The target is a halobacterial protein described as the cytotoxic translational repressor of a toxin-antitoxin stability system. Its binding site is mostly helical, with a strand alongside, and mixes hydrophobic patches with lysines and acidic residues.

Target sequence: MGHNIELTETLVASLEQLEKQDAKRILNKLEDIEDFPEHFLDRLKNHPGYKLRVGDFRVLVDWDKGEQILYAIDVFERKKEYRELGKYREVWGSWRDD

The binder is a nanobody (VHH), starting from this sequence: QLQLVESGGGLVQAGGSMRLSCAASGSIGLGPMGWHRQAPGKQRELVAAISVTGTDYDDSVKGRFTISRDNTKNTVYLQMNSLKVEDTAVYYCARLSYSGRRVDYWGQGTQVTVSS

Predicted complex (target, then binder):
């Protein structure tokens, strides 16, 4: 029951740059929301994606409601959100399987 | 469904070394992998895990066991050195959830027997 989580290579690279404790906290939170993503994911303004708040970090999520998949795309500090979201406008959805 | 097949177990003298292998039927990708063990009459316990956050070990095996992975071969290894009689158990390869807090797939297990 619940959603499947899929991590992109970009997310993994970002996690590898974080302190181990922070990376674990982010992964724990992603798993914690599998059954109730609507309670934790905030829809982004003027962007097709969602965000998950984890302390001072934000996880960019592509929520495929039809297939019940949460694609975890990237993670960044909350203060960098606007700049980081711009990177994904042209490629949104490219990580999904056909 | 992912299938995990362990190999490399057997009989070894105390103080010896042994390397276990776990071949996956499909890509293990970015997913965490682990080794658990179950001694007779005991509960299955986590021995070692490898994930994007690094490696983690049970205190009883730290400094003696090393987990590693080769994604090009879809294979996870457990190098066991300085083996003790207390390490005797069935060893199971596992695919873990991304947090590492649950097991999504188990292997069949391989027996490791350490004789004094």

All structures and outcomes here are computed rather than measured, with binding predicted from a model's score for the interface. Each step mutates the reference, meaning the best design so far. Residues are numbered sequentially along each chain, not by an antibody scheme.

## Step 1: Arg102 to Asn

In the binder's CDR3, Arg102 forms salt bridges with target Glu31 and Glu34. Mutating it to Asn gives a design far inferior by the score. No reliable pose emerges, so the loss of charge pairing is only a possible cause.

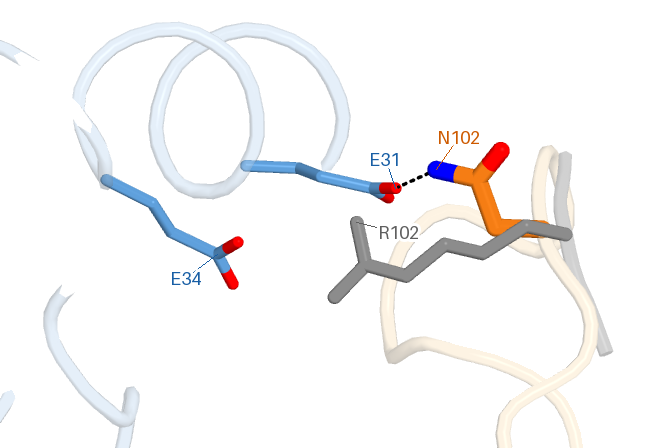
Arg102 to Asn, with the old side chain gray, the new one orange, and target Glu31 and Glu34 blue. Here and below, any dashes link polar atoms that lie close in one sampled model; some don't hold up in repeat predictions, and the text doesn't count them.

## Step 2: Thr53 to Gln, Arg101 to Leu

Thr53 in CDR2 rests against target Lys20, Ala23 and Lys24, while Arg101 in CDR3 touches target Asn28 and pairs with Glu31 and Asp32. By the score, the double mutant is far inferior. Its placement is uncertain, and neither mutation can be blamed individually.

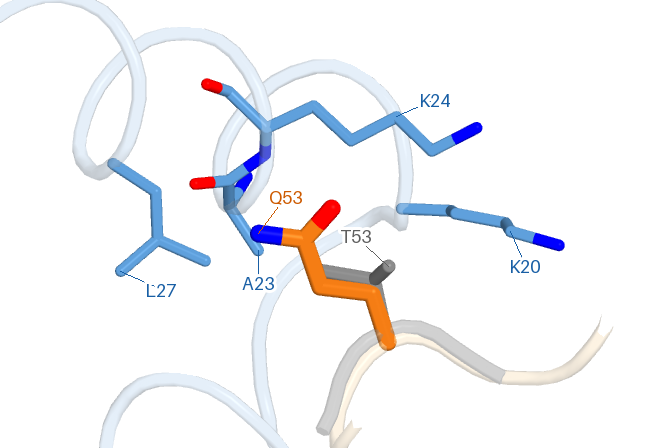
Thr53 to Gln, laid onto the earlier pose, near target Lys20, Ala23, Lys24 and Leu27.

## Step 3: Thr53 to Leu

Thr53, which also has a backbone hydrogen bond with target Lys20, now changes alone. The variant is superior by the score and becomes the reference. Leu53 keeps that bond and reaches target Leu27. The added hydrophobic contact probably outweighs a lost salt bridge between binder Asp56 and target Lys24.

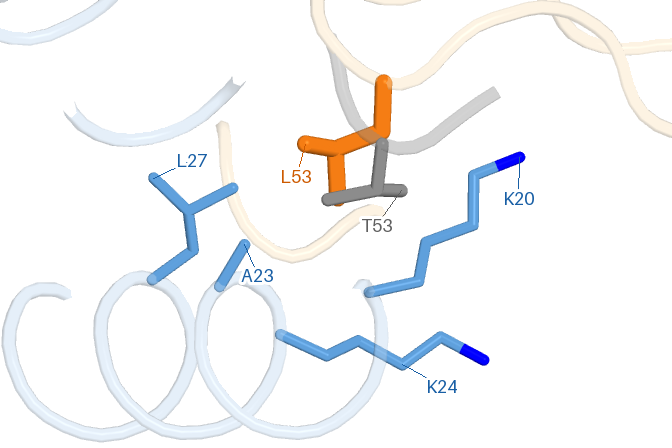
Thr53 to Leu beside target Lys20, Ala23, Lys24 and Leu27.

## Step 4: Ser99 to Thr, Arg101 to Ser

Ser99 in CDR3 sits against target Asn28 and hydrogen-bonds to Glu31, one of Arg101's salt-bridge partners. Changing both binder residues proves far inferior by the score. The model finds no dependable pose, and either mutation could be responsible.

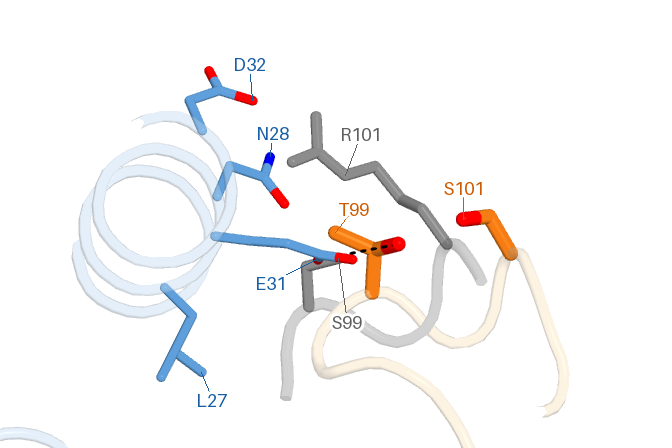
Ser99 to Thr and Arg101 to Ser near target Asn28, Glu31 and Asp32.

## Step 5: Ser99 to Thr

Ser99, which holds target Glu31 through both backbone and side chain, is mutated by itself. This too is far inferior by the score, even with Arg101 intact. Threonine keeps a hydroxyl, so its extra methyl may be what does not fit, though there is no trustworthy pose to check.

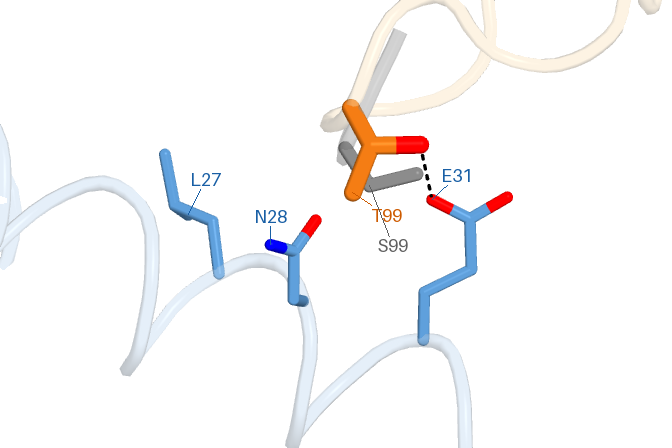
Ser99 to Thr near target Leu27, Asn28 and Glu31.

## Step 6: Leu30 to Phe

In the reference, Leu30 of CDR1 touches target Leu7 and Glu9. Phe is superior by the score and is carried forward. The ring also reaches target Thr8 and Val12, and this broader packing likely offsets a few contacts lost by binder Ser99 and Arg101.

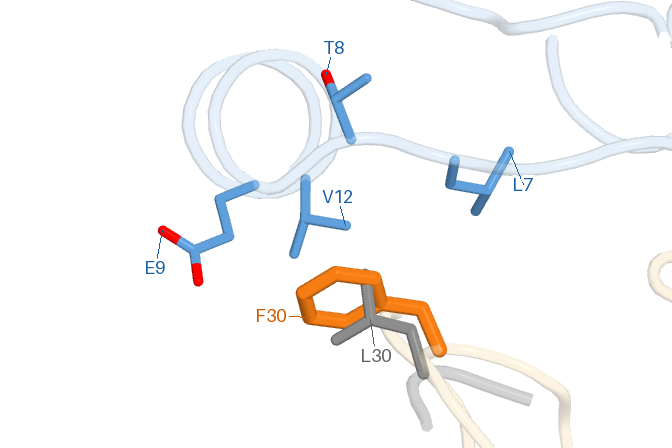
Leu30 to Phe beside target Leu7, Thr8, Glu9 and Val12.

## Step 7: Leu53 to Glu

Binder Leu53 lies against target Lys24 and Leu27. With Glu here, the design is far inferior by the score. Only the Leu27 contact survives, and no salt bridge forms with the nearby lysines, suggesting that the carboxylate sits unpaired on a nonpolar surface.

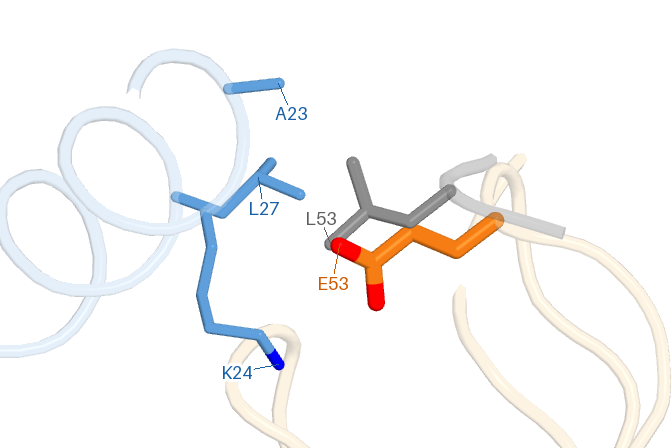
Leu53 to Glu with target Ala23, Lys24 and Leu27.

## Step 8: Ser99 to Tyr

A large aromatic residue replaces binder Ser99, a hydrogen-bond partner of target Glu31. The score ranks the result far inferior. No pose is convincing, but as with Thr, the position may lack room for anything larger than serine.

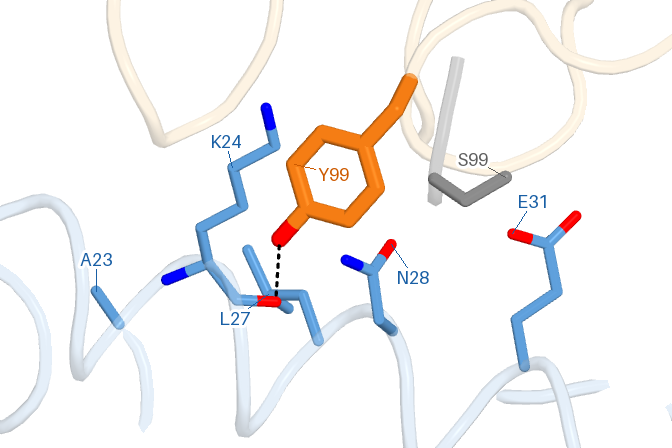
Ser99 to Tyr near target Lys24, Leu27, Asn28 and Glu31.

## Step 9: Leu53 to Gln, Arg101 to Asn

Binder Leu53 covers target Lys24 and Leu27, and binder Arg101 pairs with target Glu31 and Asp32. Together the mutations are far inferior by the score. Gln53 keeps the packing and hydrogen-bonds to the backbone of target Lys20, whereas Asn101 makes no lasting contact. The missing salt bridges are a plausible cause, but their effect is not isolated.

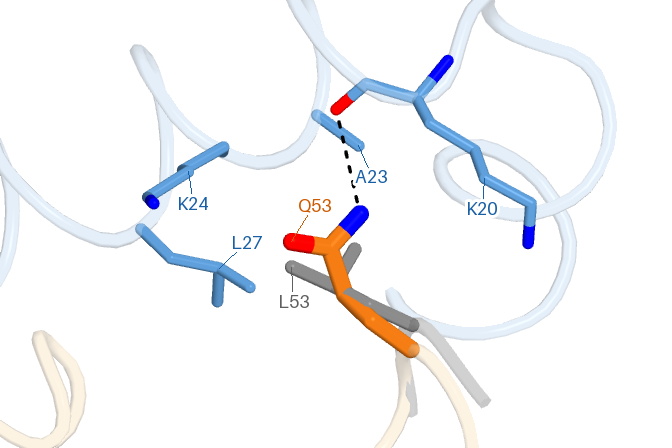
Leu53 to Gln beside target Lys20, Ala23, Lys24 and Leu27.

## Step 10: Tyr98 to Glu

Tyr98 in CDR3 packs against target Ile5 and Leu7 and hydrogen-bonds to the Ile5 backbone, while its own backbone bonds to target Glu31. The Glu variant is inferior by the score. It loses the bond to Ile5 but keeps the other contacts, placing a charge where hydrophobic neighbors probably disfavor it.

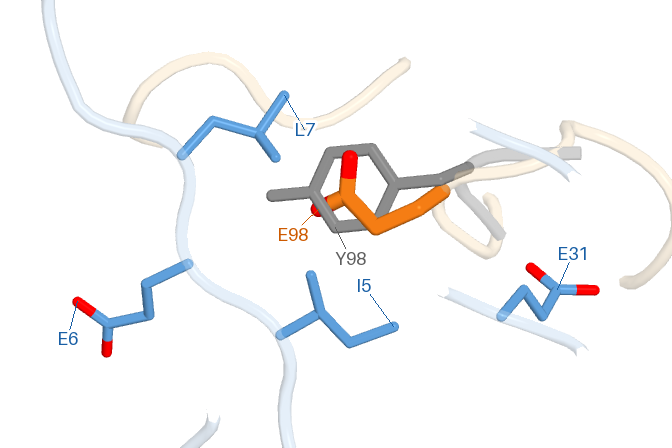
Tyr98 to Glu with target Ile5, Glu6, Leu7 and Glu31.

## Step 11: Gly31 to Tyr, Tyr98 to Leu

Gly31 in the binder's CDR1 has no stable target contact, and Tyr98 lies on target Ile5 and Leu7. Superior by the score, the double mutant becomes the reference. Leu98 preserves the packing, while Tyr31 touches Ile5 and supplies the hydrogen bond to its backbone. The pair seems to share Tyr98's former job, and neither earns the credit alone.

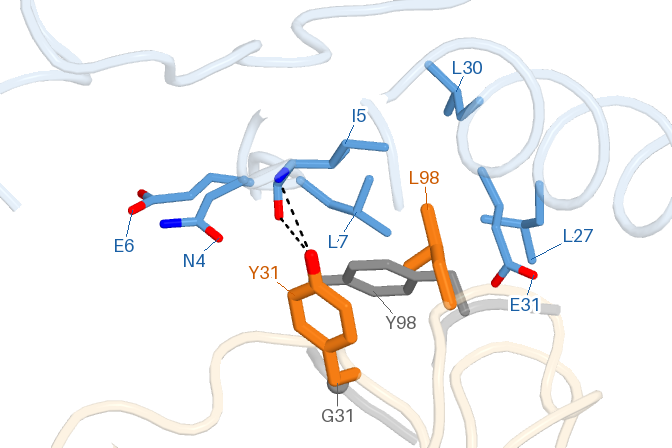
Gly31 to Tyr and Tyr98 to Leu near target Ile5, Leu7 and Glu31.

## Step 12: Phe30 to Leu

Binder Phe30, now touching target Leu7, Glu9 and Val12, returns to Leu. The reversion is inferior by the score, in agreement with step 6. Leu reaches the same residues, so the contacts alone do not explain the difference; the ring may cover them more fully.

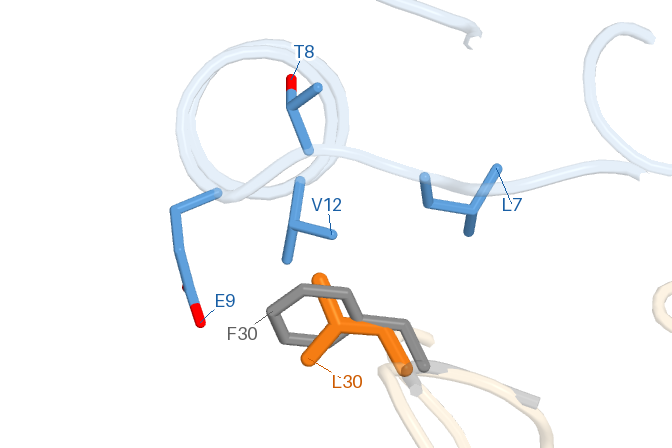
Phe30 to Leu beside target Leu7, Thr8, Glu9 and Val12.

## Step 13: Leu53 to Trp

Binder Leu53, on target Lys24 and Leu27, gives way to the largest side chain. By the score, Trp is far inferior. It touches target Lys20, Ala23 and Leu27 but leaves Lys24, which suggests that shape matters here as well as hydrophobicity.

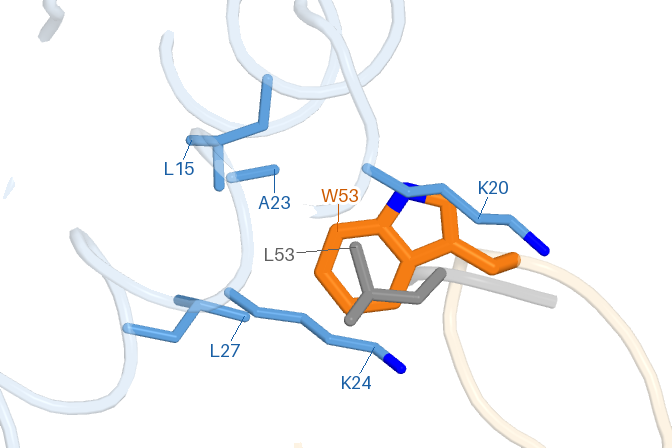
Leu53 to Trp among target Leu15, Lys20, Ala23, Lys24 and Leu27.

## Step 14: Ser97 to Ile

Ser97 in CDR3 hydrogen-bonds to target Glu31. Ile in its place makes the design far inferior by the score. It touches Glu31 without bonding, and binder Arg101 and Arg102 both lose their salt bridges to that residue. A bulky nonpolar group apparently disrupts the polar network around the carboxylate.

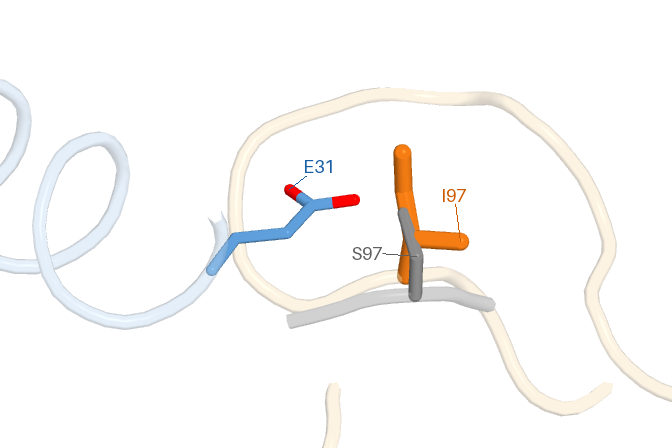
Ser97 to Ile next to target Glu31.

## Step 15: Arg102 to Asn

Binder Arg102 still pairs with target Glu31 and Glu34 when the mutation from step 1 is applied to the current reference. This time the two designs are about level by the score, and Arg102 stays. Asn102 only grazes Glu31. Improvements elsewhere may have made these salt bridges dispensable, a reminder that a mutation's effect depends on its background.

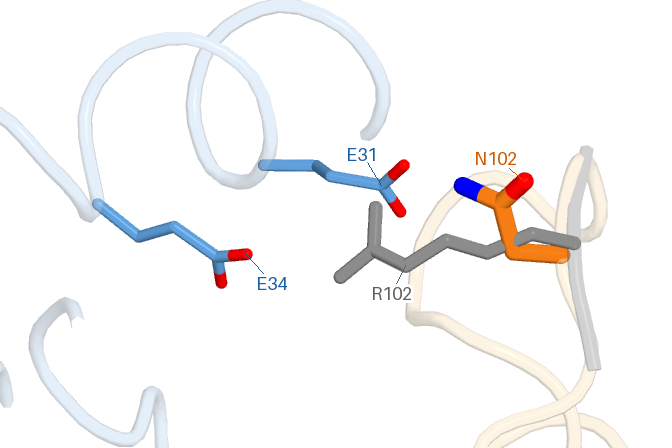
Arg102 to Asn with target Glu31 and Glu34.

## Step 16: Tyr31 to Met

Binder Tyr31 rests on target Ile5 and bonds to its backbone. Met is roughly equivalent by the score, so the reference is unchanged. Met31 only brushes Ile5, but binder Phe30 gains contact with target Thr8, as does Leu53 with target Ala23. These gains may compensate, or the tyrosine's bond may contribute little.

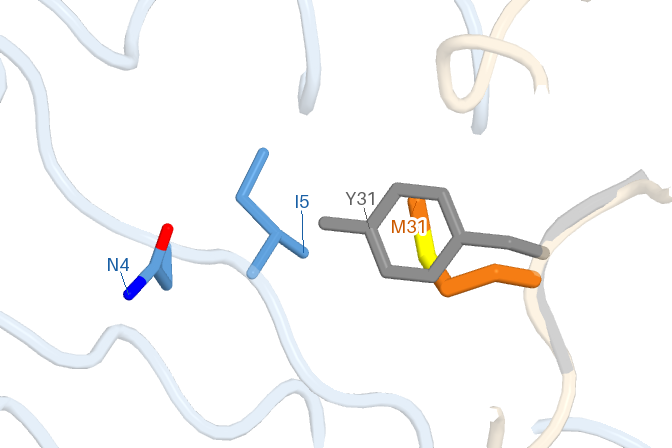
Tyr31 to Met near target Asn4 and Ile5.

## Step 17: Leu53 to Gly

This mutation removes the binder side chain that meets target Lys24 and Leu27. The outcome is far inferior by the score. Gly53 makes no persistent contact and the nanobody adopts a different pose, suggesting that leucine helps anchor it.

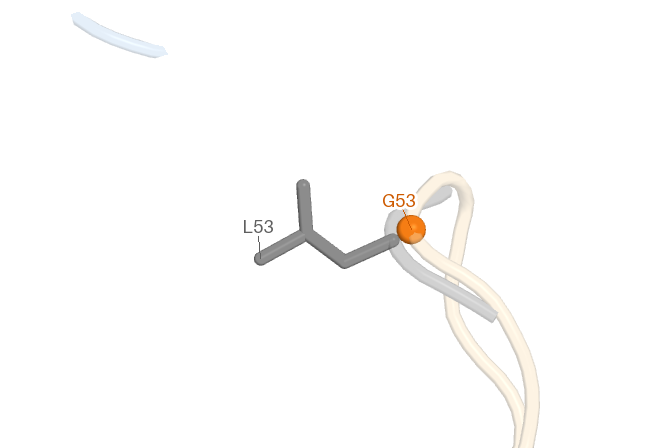
Leu53 to Gly, with the old binder laid onto the new pose and no target residue close enough to draw.

## What the predictions favor

The best design is the reference set in step 11, far superior to the start by the score and with a confidently predicted interface. It carries Leu30 to Phe, Gly31 to Tyr, Thr53 to Leu and Tyr98 to Leu.

Final sequence: QLQLVESGGGLVQAGGSMRLSCAASGSIGFYPMGWHRQAPGKQRELVAAISVLGTDYDDSVKGRFTISRDNTKNTVYLQMNSLKVEDTAVYYCARLSLSGRRVDYWGQGTQVTVSS

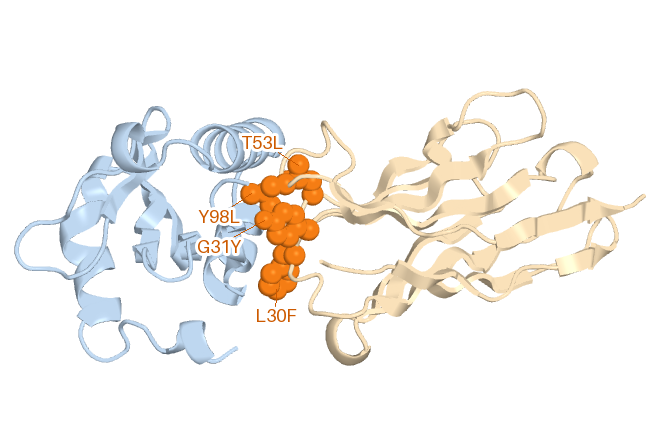
The final complex, with the target pale blue, the binder pale orange and side chains that differ from the start as orange spheres.

The predictions favor well-fitted hydrophobic side chains on the target's nonpolar patches. Binder position 53 does best with Leu against target Lys24 and Leu27. Around target Ile5, Leu7 and Val12, the favored binder residues are an aromatic Phe30 and an uncharged residue at 98, here Leu paired with Tyr or Met at 31.

They also favor a polar CDR3 network around target Glu31, with small hydrogen-bonding serines at 97 and 99 and arginines facing the acidic cluster. Arg101 looks worth keeping, although it is never mutated alone, while Arg102 matters greatly in the starting design and little in the final one. For strong predicted binding, avoid enlarging either serine, placing an acid at 53 or 98, or making the side chain at 53 very bulky or removing it altogether.